The target is a MarR-type helix-turn-helix protein from Bacillaceae, or possibly one domain of it. Its site is a mostly helical surface that mixes aromatic and leucine side chains with polar and acidic ones.

Target sequence: MNTFNNNILESFSEINRAIYKLEKLEADKHGITVVQLKTIYHINLNPNIGLSELAEKLRLTNSTVSGVVDRLVQNNFVERVIPHTDRRAISLLLSKKGEELLETIFSSDNTTITRLNGLLEIPEEEIQHLLRLHKLVLSKLKFQEEKI

The binder is a 126-residue nanobody, which starts as: EVQLQASGGGLVQAGGSLRLSCAASGRRFSRYGVAWFRQAPGKEREFVTAIAGYSSSTSYTDSVKGRFTISRDNAKNTVYLEMNSLKPEDTAVYYCATSRDPLPGFLRGPENMNYWGQGTQVTVSS

Modelled complex:
Amino acid sequence: MNTFNNNILESFSEINRAIYKLEKLEADKHGITVVQLKTIYHINLNPNIGLSELAEKLRLTNSTVSGVVDRLVQNNFVERVIPHTDRRAISLLLSKKGEELLETIFSSDNTTITRLNGLLEIPEEEIQHLLRLHKLVLSKLKFQEEKI
Amino acid sequence: EVQLQASGGGLVQAGGSLRLSCAASGRRFSRYGVAWFRQAPGKEREFVTAIAGYSSSTSYTDSVKGRFTISRDNAKNTVYLEMNSLKPEDTAVYYCATSRDPLPGFLRGPENMNYWGQGTQVTVSS
């Protein structure tokens, strides 16, 4: 069986490794792990996000994400808040330090951001074709889930 | 909560110019990306241009490159869209929207916007 020699699957693996190398380069500059950086990013996108939704976005277990968040709170990048509407829920927000980290990362002259922005130099028609093909590939790989 | 007010639309002849404004209420406007979308009758809302938070890097859909310019004034919490060499095809309701995503690629998707302004009509006559 040669499914792992498939050029489509190998291309996705190479893209994933390239993305991870960029993320690792950026995380190392700031003395944090890639998962910590991605956690900070997703909390910024979704202020007041809970642990379960954050774990879903990071594709990690709740226990793993809880440990990552504990470390980020201990290092003052993230704050836990108890919402007035549900005292059993815990919401996550970036601290001032966490917000300043993102501002530093996403300011101009950042090599990682410059390479990511370079993807937008691809002609719009080619990007639309790529996204359509990604949809087709994903449709062949996904299980058909029943909600029962 | 952020409130957005788009203004500056109107009727203009082909080849003319308009300047749209998107004024925001709320704190920390400089960290928000702002995108302009447009919707012509019977069509889906489409991306026009965006300016990222933090870096202020810009992106444009291909059909408006060289004709439209997006800029921002963080002191006034306002984003501007200068539209030059207008064509009848540019006729649409123009909407501004904001996102917390610092990457300009995510500003192209309407599903990635956190807040939307009311639209302003731009009509370009031949």

Numbering is sequential along each chain and follows no antibody scheme. Every structure and binding effect described here is predicted by computation, and none is measured. Each variant is made from the working design, the best so far, and compared with it. Changes are always to the binder.

Problem: In CDR1, R31 lies against target E99 and forms a salt bridge with it, while R108 in CDR3 grazes target L120 and E124. Is there any binding benefit from R31->K with R108->H?

Solution: None. The pair is a predicted liability. K31 keeps the salt bridge but loses the close packing, and H108 only brushes target L120. Arginine's broad, charged tip may suit these acidic spots better, though either change could be responsible.

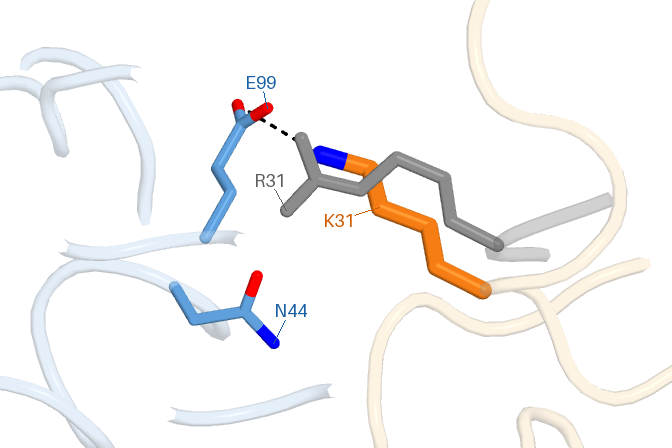
R31->K near target N44 and E99, with the old side chain gray, the new one orange and target residues blue. Each close-up shows one of several predicted models, with close polar atoms joined by dashes; a bond that most other predictions lack is treated as absent in the text.

Problem: In CDR3, D101 hydrogen-bonds to target Y41 and rests on L45, which binder N114 just reaches. Is the variant with D101->S and N114->D a stronger or weaker binder than the working design?

Solution: Weaker, in the prediction. S101 keeps the hydrogen bond, but neither new residue holds contact with target L45. Serine may be too small to cover that leucine.

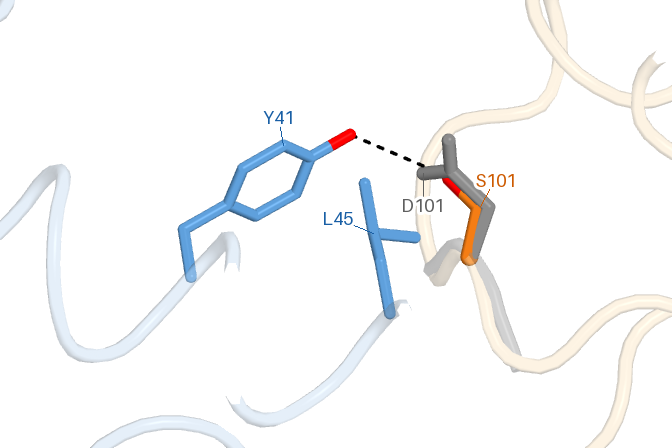
D101->S beside target Y41 and L45.

Problem: R31 pairs with target E99, and Y54 in CDR2 lies against target E103 and F106. Is this a worse binder after R31->S and Y54->F?

Solution: Yes, it is predicted to bind worse. S31 has no lasting contact, and F54 sits against target L102 and E103 instead of F106. The lost salt bridge and the shifted ring are both plausible costs.

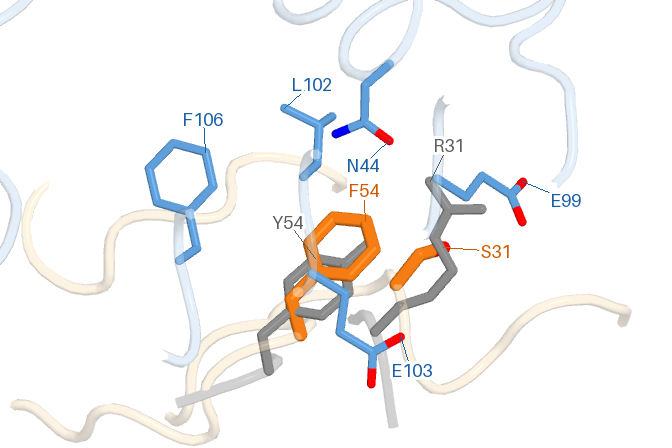
Y54->F and R31->S with target N44, E99, L102, E103 and F106.

Problem: S55 in CDR2 skims target F106 and S107, and P104 in CDR3 rests on target N117 and L120. Does binding gain from S55->N with P104->I?

Solution: Yes, there is a predicted benefit, and both changes enter the working design. N55 hydrogen-bonds to the backbone of target F106 and settles against S107, while I104 keeps proline's partners. The amide's extra reach may help, as may isoleucine's branched hydrocarbon, but their shares cannot be separated.

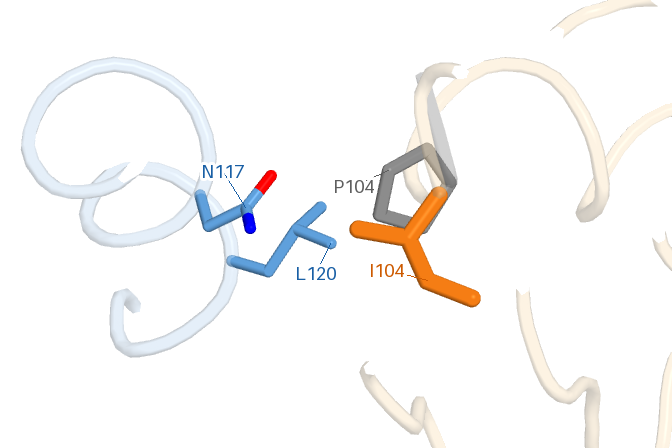
P104->I against target N117 and L120.

Problem: S56 in CDR2 makes no lasting contact with the target. Is the S56->G variant stronger or weaker than the working design?

Solution: It is predicted to be stronger, and the change is kept. G56 makes no lasting contact either, so contacts do not explain the gain. Glycine allows unusual backbone angles and may ease the loop that carries binder Y54 and N55.

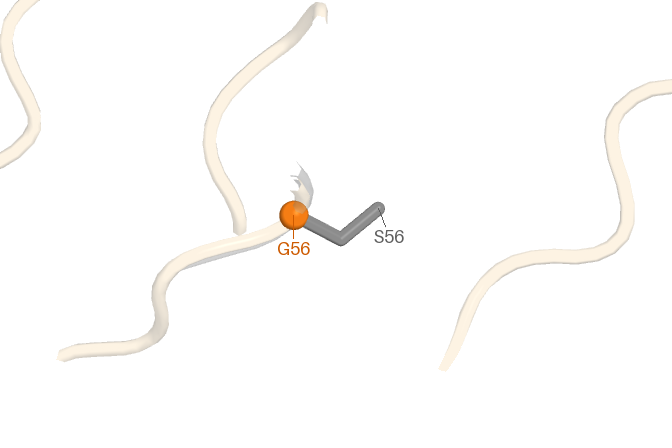
S56->G, with no target residue close enough to draw.

Problem: D101 engages target Y41 and L45, and the binder's own F106, in CDR3, grazes target Y41. Is binding worse after D101->Q and F106->A?

Solution: Yes, modelled binding is worse. Q101 keeps both partners, A106 falls out of contact, and binder L103 stops packing against target Y41. The longer, neutral glutamine may unsettle the loop, although the alanine could also contribute.

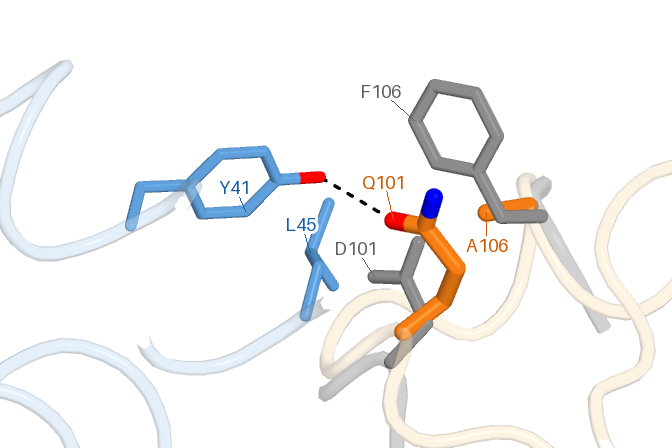
D101->Q and F106->A near target Y41 and L45.

Problem: S59 in CDR2 lightly touches target L120, and I104 rests on target N117 and L120. Is there any benefit from S59->Y with I104->D?

Solution: None. The pair is a large predicted liability. Y59 lies against target L120, while D104 leaves that leucine and hydrogen-bonds to N117. In the framework, binder D62 loses its hydrogen bonds to target E124. A charge beside a hydrophobic patch may be costly, or the bulky tyrosine may displace this edge of the interface.

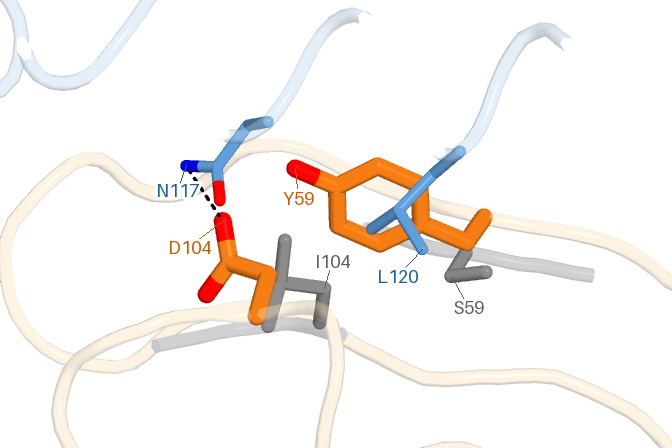
I104->D and S59->Y with target N117 and L120.

Problem: In the working design's current model, N55 sits against target S107, and L103 in CDR3 lies on target Y41 and F106. Is the variant with N55->Y and L103->I stronger or weaker?

Solution: Much weaker, by prediction. Y55 only skims target E103, F106 and S107, while I103 keeps both aromatic partners. Tyrosine may be too large to settle where asparagine does, though isoleucine's different branching could also matter.

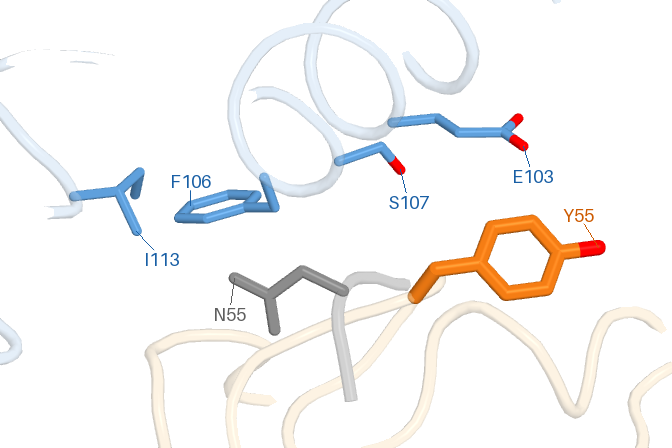
N55->Y near target E103, F106, S107 and I113.

Problem: N55 rests on target S107, and binder F106 brushes target Y41. Is this a worse binder after N55->K and F106->W?

Solution: Yes, it is expected to bind far worse. K55 stays on target S107 and adds a salt bridge to D109, while W106 has no lasting contact. Binder L103 gains target L116, but binder D62 loses its hydrogen bonds and packing with target E124. The larger side chains may shift the binder at a cost the salt bridge cannot repay.

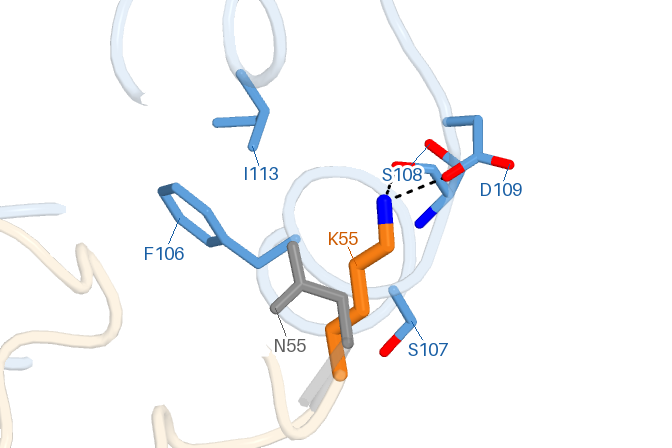
N55->K with target F106, S107, S108, D109 and I113.

Problem: R28 in CDR1 forms a salt bridge with target E99, and N55 lies against target S107. Do R28->K and N55->Q bring any binding benefit?

Solution: No, they are a major predicted liability. K28 and Q55 keep those same interactions, so the contacts leave the drop unexplained. Exact side-chain length or shape may matter at either position.

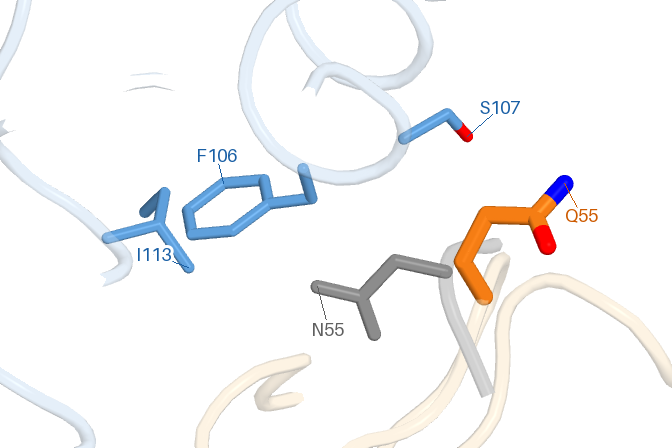
N55->Q beside target F106, S107 and I113.

Problem: Binder F106 grazes target Y41, and N114 now has no lasting target contact. Is the variant with F106->A and N114->D stronger or weaker than the working design?

Solution: Stronger, as computed, and both changes are carried forward. Neither new residue holds a target contact, and binder I104 loses its packing with target L120, so the contacts offer no explanation. Each change has appeared in a weaker variant that also replaced D101, which suggests that losing that aspartate is the cost in those variants.

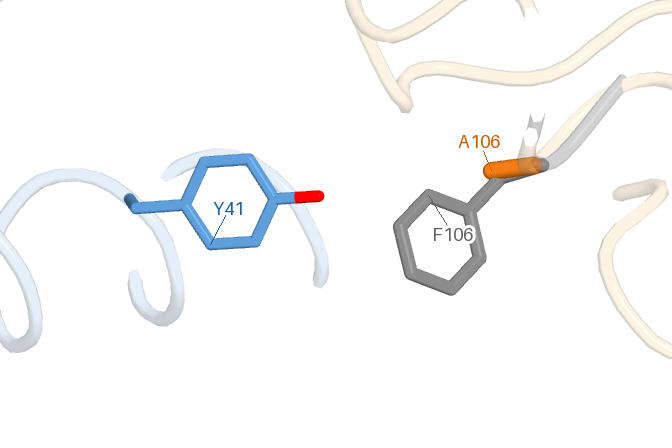
F106->A in the binder, near target Y41.

Problem: Y54 lies across target E103, F106 and S107, and G105 in CDR3 just reaches target L120. Is binding worse after Y54->S and G105->R?

Solution: Yes, it is predicted to be far worse. The binder can no longer be placed reliably, so its contacts cannot be read. Serine removes a broad aromatic surface, and arginine may crowd a loop position that had no side chain.

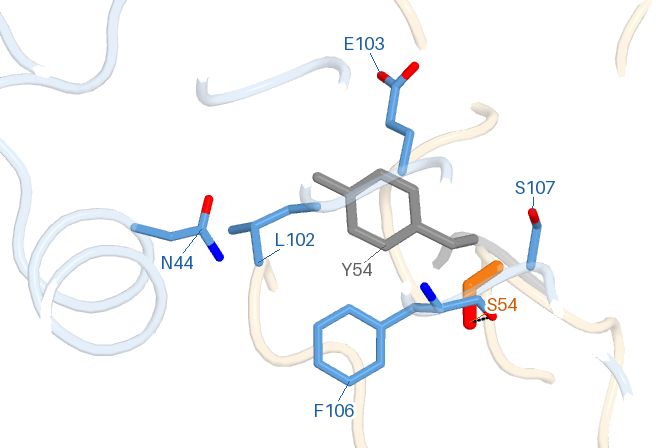
Y54->S with target N44, L102, E103, F106 and S107.

Problem: Y54 covers target E103, F106 and S107, while L103 rests on target Y41 and F106. Is anything gained from Y54->N with L103->I?

Solution: No, the pair carries a large predicted penalty. N54 makes no lasting contact, whereas I103 keeps its partners and binder I104 regains target L120. The missing ring is the likelier cause, but isoleucine at 103 is never tested alone and cannot be cleared.

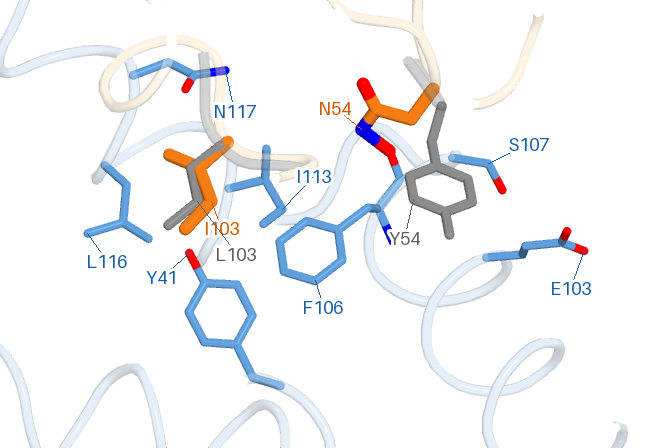
L103->I and Y54->N with target Y41, E103, F106, S107, I113, L116 and N117.

Problem: In the current model, N55 hydrogen-bonds to the backbone of target F106 and rests on S107. L107 in CDR3 has no lasting target contact. Is the variant with N55->S and L107->N stronger or weaker?

Solution: Weaker, in the model. S55 loses the hydrogen bond and only skims those residues, and N107 stays out of contact. Serine is probably too short, although the change at 107 could affect the loop itself.

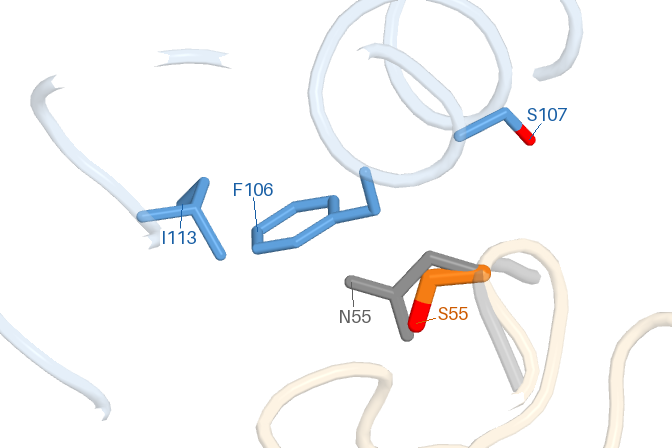
N55->S near target F106, S107 and I113.

Problem: L103 sits on target Y41 and F106, while R108 now lies along target L120 and forms a salt bridge with E124. Is this a worse binder after L103->Q and R108->I?

Solution: Yes, its predicted binding is worse. Q103 keeps both partners and adds a hydrogen bond to target Y41, and binder I104 regains target L120. However, I108 loses the salt bridge and only brushes that leucine. The missing charge, or a polar amide against aromatic rings, may outweigh the gains.

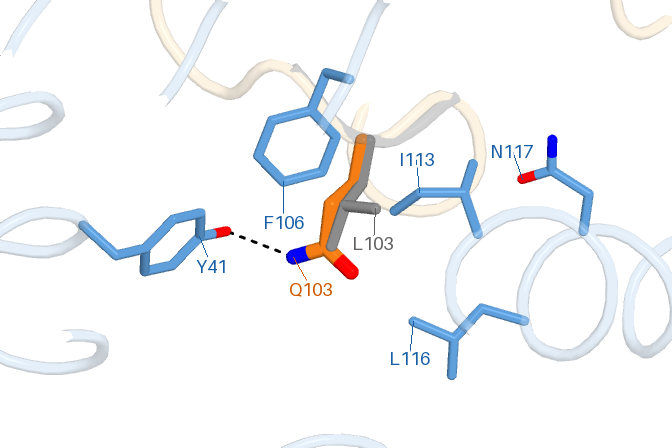
L103->Q with target Y41, F106, I113, L116 and N117.

Problem: Y54 spans target E103, F106 and S107. R100 in CDR3 makes a backbone hydrogen bond with target N44 and rests on P47. Is there any binding benefit from Y54->R with R100->H?

Solution: None. They are a severe predicted liability, and no dependable binding arrangement emerges. Arginine might seem suited to target E103, but it probably cannot replace the ring's packing. Histidine at 100 may also disturb CDR3.

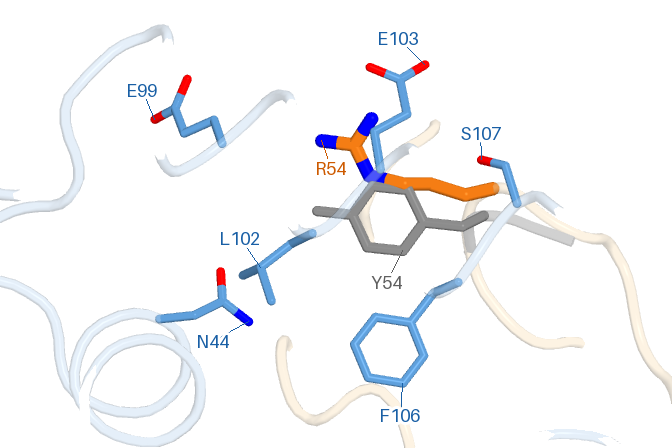
Y54->R, laid onto the earlier design's pose, with target N44, E99, L102, E103, F106 and S107.

Problem: N55 hydrogen-bonds to the backbone of target F106 and touches S107, and I104 rests on target N117. Is the variant with N55->I and I104->N stronger or weaker?

Solution: Far weaker, by prediction. I55 lies against target F106 and S107 without the hydrogen bond, and N104 contacts target L120 instead of N117. Swapping polar and hydrophobic character may suit neither spot.

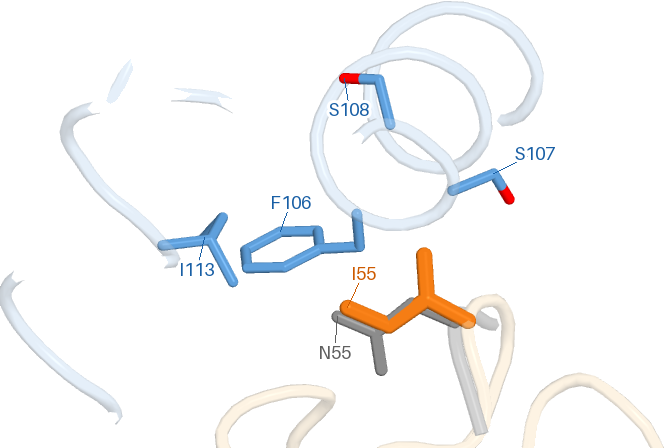
N55->I beside target F106, S107, S108 and I113.

The best design overall carries S55->N, S56->G, P104->I, F106->A and N114->D. It is predicted to bind far better than the start, and its interface is modelled with confidence.

Final sequence: EVQLQASGGGLVQAGGSLRLSCAASGRRFSRYGVAWFRQAPGKEREFVTAIAGYNGSTSYTDSVKGRFTISRDNAKNTVYLEMNSLKPEDTAVYYCATSRDPLIGALRGPENMDYWGQGTQVTVSS

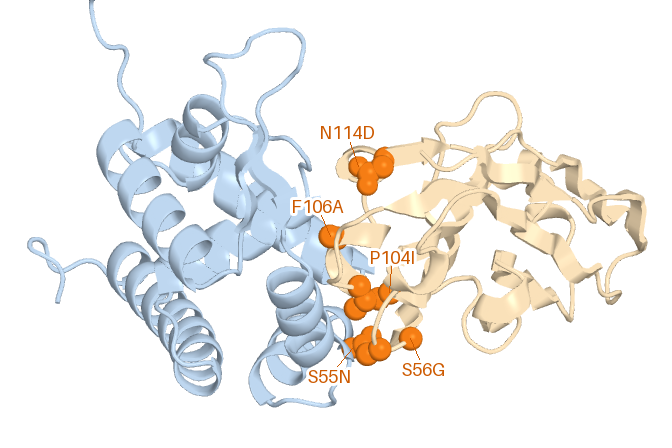
The whole final complex, with the target pale blue, the binder pale orange and side chains that differ from the start as orange spheres.

The predictions favor a binder that covers target Y41 and F106 with P102, L103 and a tyrosine at 54. They favor asparagine at 55, sized to reach the target backbone, aspartate at 101 beside target Y41 and L45, and hydrophobic isoleucine at 104 against target N117. Arginines at 28 and 31 meet target E99, and another at 108 meets E124, which binder T61 and D62 also hold through hydrogen bonds. Binder R100 contacts target N44 and P47. Away from direct contact, glycine at 56 is favored, as is alanine at 106 paired with aspartate at 114.

The predictions argue against losing the tyrosine at 54, replacing N55 or D101, putting a polar or charged residue at 104, and giving up the arginines. Most of this evidence comes from paired changes, so it is less certain for any single position. A new hydrogen bond or salt bridge is not enough in itself, since several variants gain one and are still predicted to bind worse.